Target, an HTH arsR-type domain-containing protein: MNDQIIRVTRALNHPIRIQILYYLNDNQKSSVNNLVKQFDVSQPAISRHLRILEEAKLVKSEQVKQERYYSLEDKHVIKILDVLRRHVNEDF

Starting binder, a 116-residue nanobody (VHH): QLQLVESGGGLVQAGGSLRLSCTASGSSQLMGWFRQGPGKEREFVAYIWKVNSMTFYADSVKGRFTISRDNAKNTLYLQMNSLKSEDTAVYYCAAINADNFTPSVWGKGTRVTVSS

The two are predicted to dock like this:
Amino acid sequence: MNDQIIRVTRALNHPIRIQILYYLNDNQKSSVNNLVKQFDVSQPAISRHLRILEEAKLVKSEQVKQERYYSLEDKHVIKILDVLRRHVNEDF
Amino acid sequence: QLQLVESGGGLVQAGGSLRLSCTASGSSQLMGWFRQGPGKEREFVAYIWKVNSMTFYADSVKGRFTISRDNAKNTLYLQMNSLKSEDTAVYYCAAINADNFTPSVWGKGTRVTVSS
Repeated sequence: MNDQIIRVTRALNHPIRIQILYYLNDNQKSSVNNLVKQFDVSQPAISRHLRILEEAKLVKSEQVKQERYYSLEDKHVIKILDVLRRHVNEDF
Repeated sequence: QLQLVESGGGLVQAGGSLRLSCTASGSSQLMGWFRQGPGKEREFVAYIWKVNSMTFYADSVKGRFTISRDNAKNTLYLQMNSLKSEDTAVYYCAAINADNFTPSVWGKGTRVTVSS
């Protein structure tokens, strides 16, 4: 259990990966080519980010014809991120 | 090379409002505002993402300042309300490298002076 929690937190420790998760939450699924366009980041970089997220079981992929599409595994990670966003936006 | 040009700075009384603009010659995923007060180091004010307009603010400006962007015009805005004398600074627009949160391109700055 602690090993998998650490894998998730390590996968979240990058600003682009956090933004990809929010994008997939808002858009249901996306291809690698669309993420490259939307994020203005190289295709190798997007593919690496997606691999890290998939290895942490935060996203899943599906082959549809000639393209691979990614989506959230579930929405639990979004709830975690929303709590973290609320925390960092509080006055302390 | 990406070019950033700020405008909208000026003299304003405490409690007043001012809106800054930054016109960019191209697109950048993460853009923000920084400021440098007299005798101080340049400090973060706010940034905004292109992809979802998600924002983050320095504690000193939360609730008073609003960052926004018009992606079609490559323009970044900073609405500054309830201005205080400590907001007196040169305000810089920046493009921020989203991989490491380091500013990579700076504008020339626009001066904001808040008088009491």

The site on the target comprised helical residues P15, I16, Q19, Y22, Y23, Q38, F39, R85, V88 and N89, plus loop residues H14 and D91. Numbering ran sequentially along each chain, without an antibody scheme. Structures and mutation effects alike came from computational predictions, and none was measured. Every mutation was made on the binder, in the best design so far, called the parent sequence.

## Design 1: positions 52 and 96

The first design combined N to P at position 52 with I to E at position 96. N52 had hydrogen-bonded to target Q19, while I96 had no stable target contact. Swapped into the parent sequence, the pair impaired predicted binding. The variant could not be placed reliably on the target. Losing the amide at 52 may have hurt, but so may the new charge at 96.

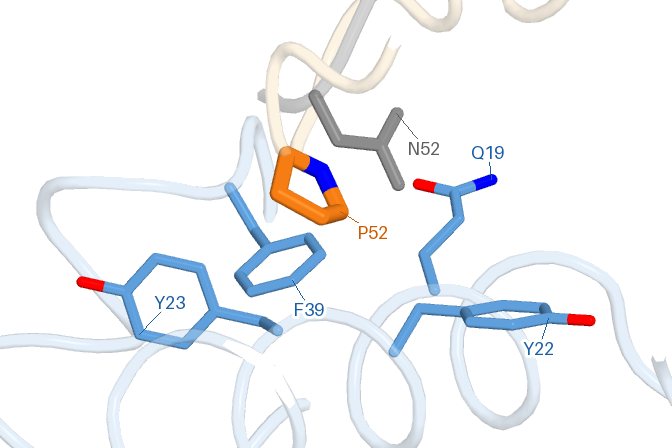
N to P at position 52 near target Q19, Y22, Y23 and F39, with the old side chain gray, the new one orange and target residues blue. Dashes in these pictures mark polar contacts in a single prediction; the text goes by what most predictions agree on, which may be fewer bonds.

## Design 2: position 49

The mutation was W to Y at position 49, where tryptophan had rested against target P15, I16 and Q19. It was predicted to make the binder less potent than the parent sequence. No dependable binding geometry emerged. Although also aromatic, tyrosine probably covered this patch less fully than the larger indole.

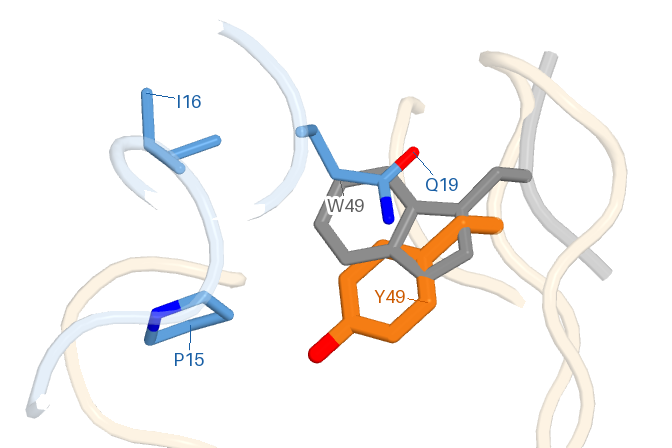
W to Y at position 49, with target P15, I16 and Q19.

## Design 3: position 99

D to W at position 99 replaced an aspartate that had only grazed target H14, P15, I16 and H49. Computed binding was down against the parent sequence. The new contacts were uncertain, though a bulky ring may have crowded this edge of the site.

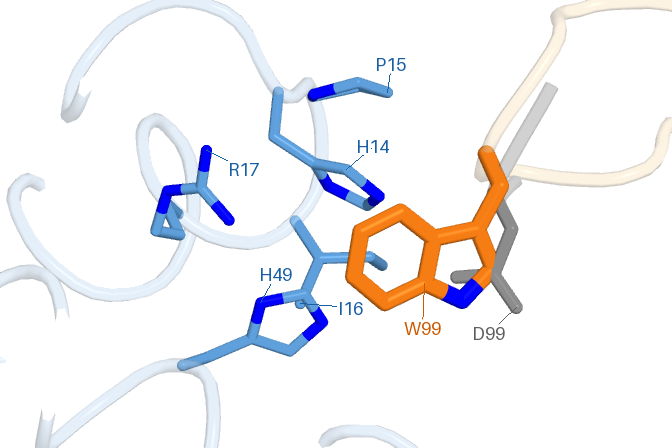
D to W at position 99, overlaid on the parent's pose, with target H14, P15, I16, R17 and H49.

## Design 4: positions 52 and 101

N to D at position 52 came with F to Y at position 101. N52 had bonded to target Q19, and F101 had leaned on target P15. Predicted binding went down, and the complex was poorly defined. Either the charge replacing a neutral amide or the hydroxyl added near nonpolar P15 could have been responsible.

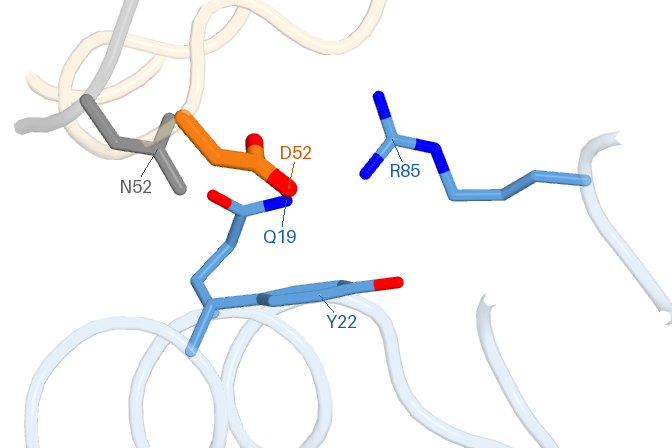
N to D at position 52, with target Q19, Y22 and R85.

## Design 5: positions 49 and 51

This design joined W to S at position 49 with V to L at position 51. W49 had covered target P15, I16 and Q19, and V51 had sat against target Y23 and F39. Introduced into the parent sequence, the mutations weakened modelled binding. No reliable arrangement was found. Losing the indole was a plausible cause, leaving leucine's own effect unknown.

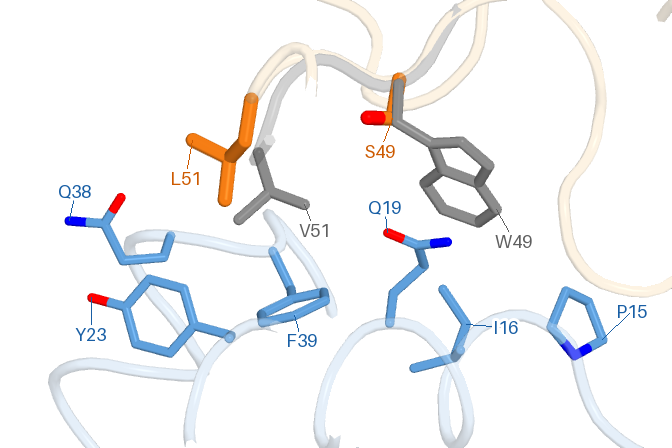
W to S at position 49 and V to L at position 51, overlaid on the parent's pose near target P15, I16, Q19, Y23 and F39.

## Design 6: positions 52 and 56

N to D at position 52 was paired with F to M at position 56. The old residues had supplied a hydrogen bond to target Q19 and a nonpolar contact with target V88, respectively. The variant was expected to bind less well than the parent sequence, and its placement was uncertain. Aspartate, shared with design 4, was a suspect but was never tested alone.

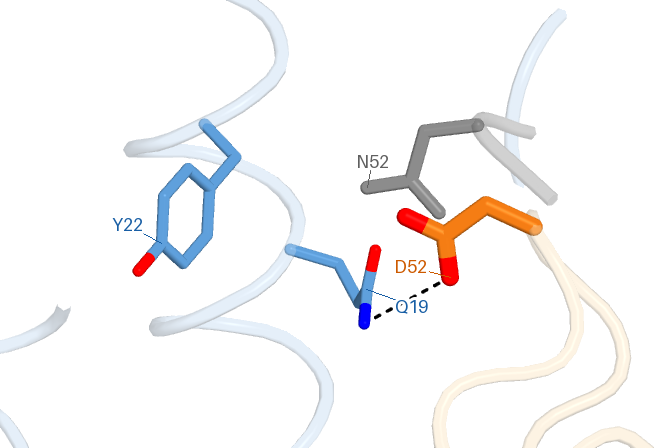
N to D at position 52, with target Q19 and Y22.

## Design 7: position 52

N to G at position 52 removed the side chain that had hydrogen-bonded to target Q19. Predicted binding fell below that of the parent sequence, with no trustworthy contacts to inspect. This single mutation suggested that asparagine mattered, either through its hydrogen bond or because glycine loosened the loop.

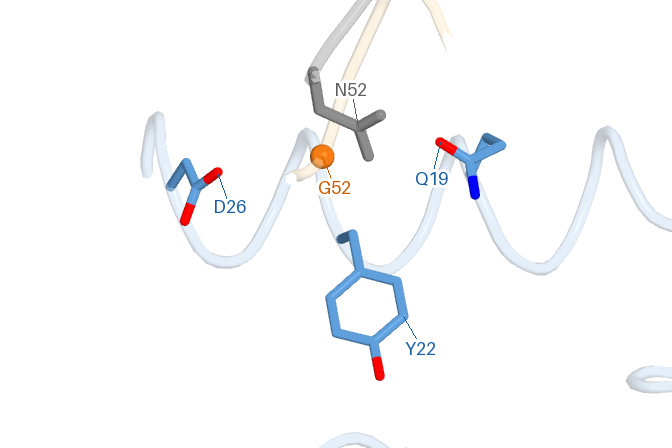
N to G at position 52, with target Q19, Y22 and D26.

## Design 8: position 49

W to S at position 49 was made alone, at the contact with target P15, I16 and Q19. Computed binding dropped, and the binder's orientation was unresolved. A small, polar serine probably could not shield the target's proline and isoleucine from water. This mutation alone could have accounted for design 5.

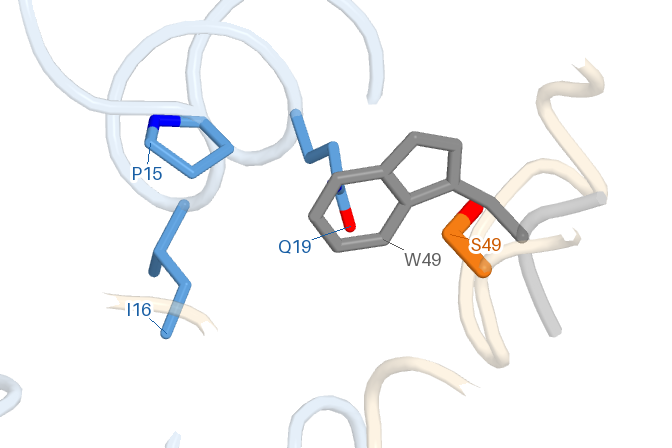
W to S at position 49, with target P15, I16 and Q19.

## Design 9: position 29

The mutation was Q to R at position 29, where glutamine had hydrogen-bonded to the backbone of target Q38. Placed in the parent sequence, it reduced predicted binding. The resulting interface was uncertain. Arginine can also donate hydrogen bonds, but its extra length and charge may have suited this spot poorly.

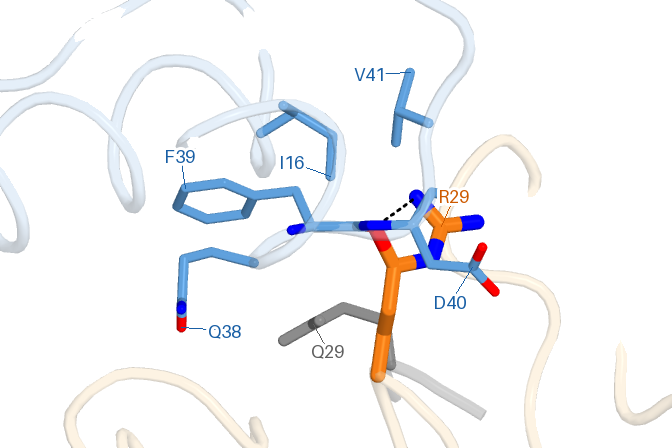
Q to R at position 29, with target I16, Q38, F39, D40 and V41.

## Design 10: position 51

V to P at position 51 replaced the valine lying against target Y23 and F39. The prediction was for a weaker binder than the parent sequence, without a well-defined docking position. Proline restricts the backbone and lacks an amide hydrogen, so it may have distorted the loop facing these rings.

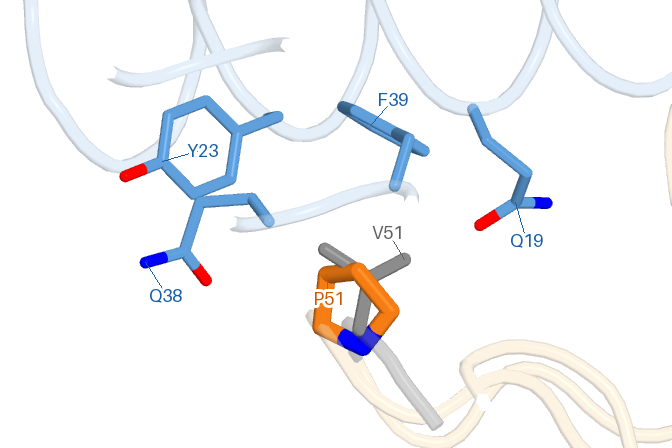
V to P at position 51, with target Q19, Y23, Q38 and F39.

## Design 11: position 99

D to L at position 99 changed the residue that had brushed target H14, P15, I16 and H49. Modelled binding was lower than for the parent sequence, and leucine's contacts could not be assigned. Together with design 3, this suggested that larger hydrophobic side chains fitted poorly near the target's histidines.

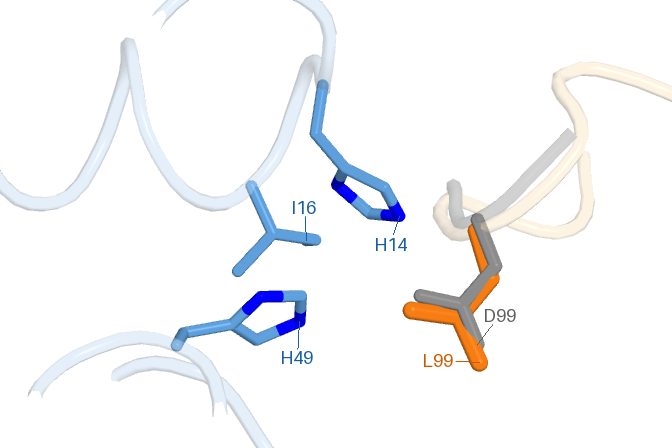
D to L at position 99, overlaid on the parent's pose, with target H14, I16 and H49.

## Design 12: position 51

V to N at position 51 put an amide where valine had met target Y23 and F39. Predicted binding declined, and no clear binding mode appeared. Burying a polar group without a hydrogen-bond partner is costly, which may explain why this aromatic patch favored valine.

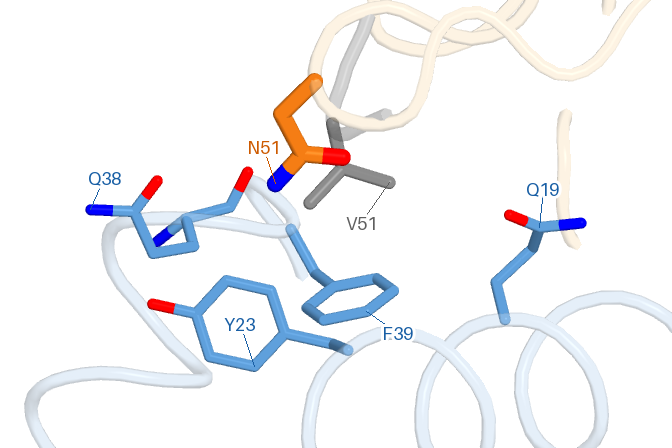
V to N at position 51, overlaid on the parent's pose, with target Q19, Y23, Q38 and F39.

## Design 13: positions 49 and 52

W to Q at position 49 accompanied N to L at position 52. Both old residues had contacted target Q19, and W49 had also touched target P15 and I16. In the parent sequence, the pair impaired computed binding and left the geometry in doubt. A packing residue had become polar and a hydrogen-bonding residue nonpolar, and either change could have hurt.

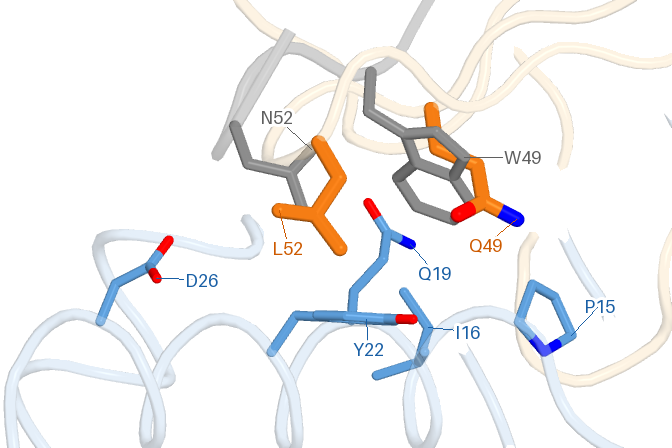
W to Q at position 49 and N to L at position 52, with target P15, I16, Q19, Y22 and D26.

## Design 14: position 27

S to L at position 27 altered a serine in marginal contact with target D40. The variant was predicted to be about as potent as the parent sequence, which remained the starting binder. Leucine made no consistent target contact, so this position probably lay too far out to matter much.

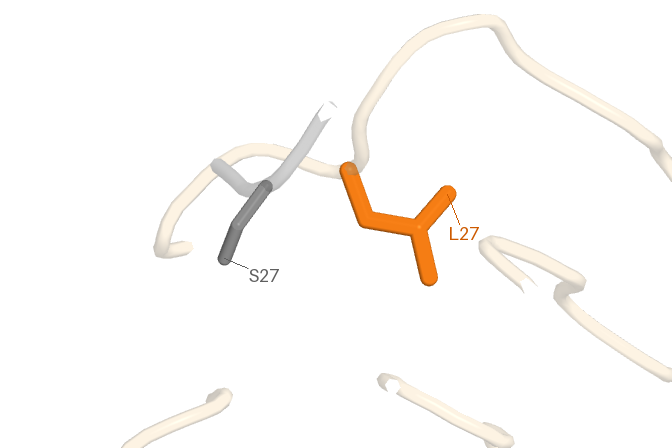
S to L at position 27, with no target residue near enough to draw.

## Design 15: positions 56 and 101

F to T at position 56 was combined with F to L at position 101. F56 had lain against target V88, and F101 against target P15. Predicted binding was far stronger, and this design became the parent sequence.

T56 had no lasting target contact, while L101 touched both H14 and P15 of the target. Binder D99 also gained packing against target A45 and a salt bridge to target R48. The smaller leucine may have let its loop settle closer, or removing the ring at 56 may have eased the binder's approach. Neither mutation was isolated, so the gain belonged to the pair.

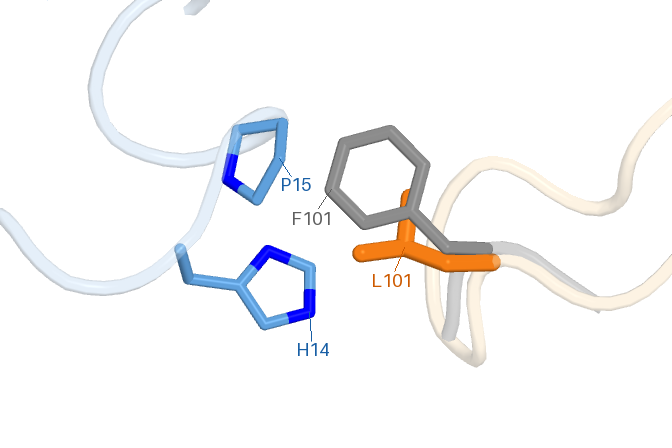
F to L at position 101, with target H14 and P15 and the earlier binder overlaid on this design's pose.

## Design 16: position 55

T to Y at position 55 enlarged a residue that had made no regular contact with the target. Computed binding stayed about level, and the parent sequence was kept. Tyrosine only skimmed target N89, probably burying too little surface to help.

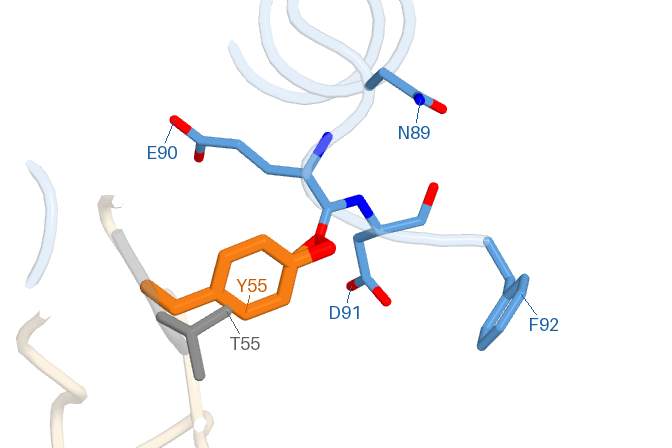
T to Y at position 55, with target N89, E90, D91 and F92.

## Design 17: position 99

The mutation was D to N at position 99. In the parent sequence, D99 had made a backbone hydrogen bond to target H14, a hydrogen bond to target H49 and a salt bridge to target R48, and had rested against target V41 and A45. The swap improved predicted binding and was carried into the new parent sequence.

N99 simply packed against target H14, and binder Q29 and W49 lost contacts with target F39. These contact losses did not explain the gain. One possibility was that a neutral amide cost less to remove from water than a carboxylate, while staying smaller and more polar than leucine or tryptophan.

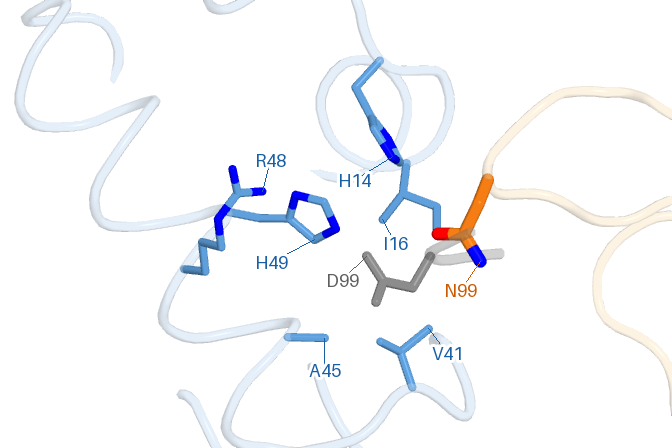
D to N at position 99, with target H14, I16, V41, A45, R48 and H49.

## Design 18: positions 49 and 98

W to N at position 49 came with A to L at position 98. W49 had covered target P15 and Q19, and A98 had touched target I16. The variant was expected to be far less potent than the parent sequence and was set aside. It gave no credible bound arrangement. Lost indole packing, crowding by leucine, or both may have been at fault.

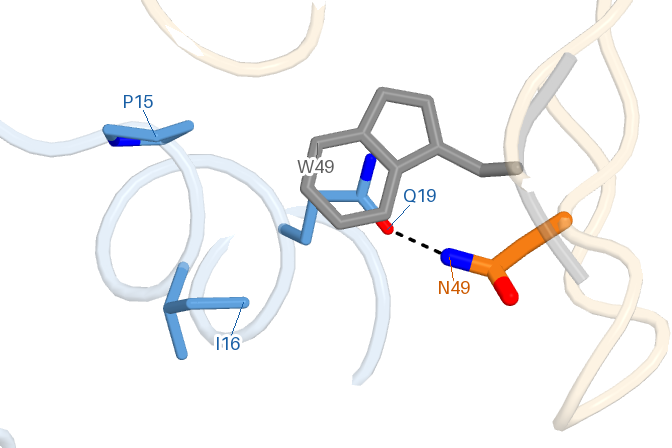
W to N at position 49, with target P15, I16 and Q19.

## Design 19: position 49

W to S at position 49 was made in the updated parent sequence, where tryptophan lay against target P15 and Q19. Predicted binding was sharply down, and the binder could not be positioned with confidence. The mutations at 56, 99 and 101 had apparently not relieved the need for a broad side chain here.

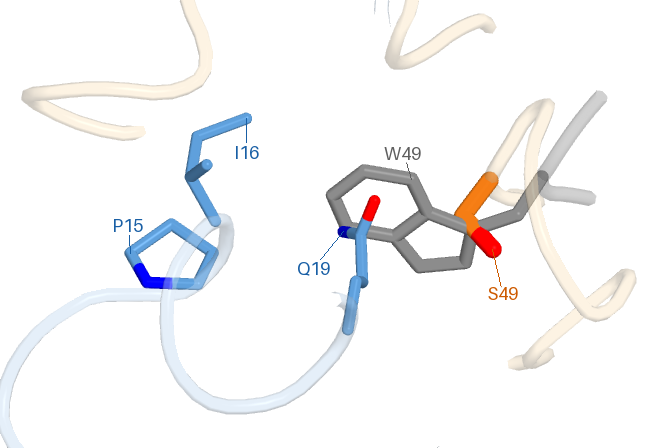
W to S at position 49, beside target P15, I16 and Q19.

## The best design and the target's preferences

Design 17 ranked highest overall: QLQLVESGGGLVQAGGSLRLSCTASGSSQLMGWFRQGPGKEREFVAYIWKVNSMTTYADSVKGRFTISRDNAKNTLYLQMNSLKSEDTAVYYCAAINANNLTPSVWGKGTRVTVSS

It carried F to T at position 56, D to N at position 99 and F to L at position 101. Its predicted binding was far better than that of the starting binder, although confidence in the modelled interface was only moderate.

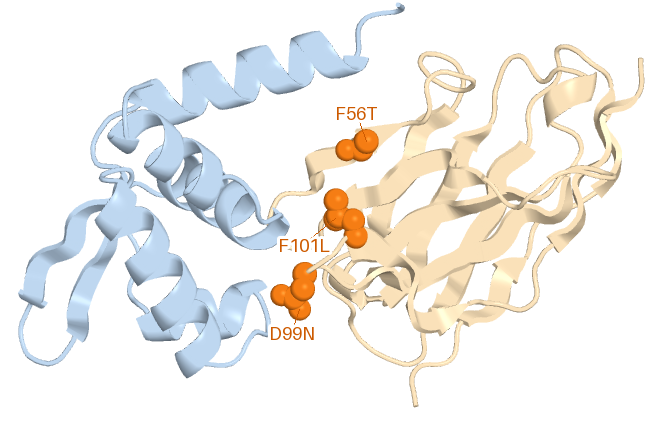
The whole final complex, with the target pale blue, the binder pale orange and side chains differing from the start as orange spheres.

The predictions most consistently favored a broad tryptophan at binder position 49, over target P15 and Q19. Around it they favored a compact, nonpolar valine at 51 against target Y23 and F39, and neutral amides at 52 and 29 for hydrogen bonds to target Q19 and the backbone of target Q38. They also preferred asparagine at 99 beside target H14 and, as a pair, threonine at 56 with leucine at 101, the latter against target P15.

Binder M54 met target Y22 and R85, binder K62 hydrogen-bonded to target N89, and binder A98 touched target I16, but none was varied alone. Binder D59 lay near target D91, a possible repulsion that went untested.

The predictions disfavored smaller side chains at 49, even tyrosine, along with proline or asparagine at 51, glycine at 52, arginine at 29, and bulky hydrophobic residues at 99. Added bulk at peripheral positions 27 and 55 brought no clear predicted benefit.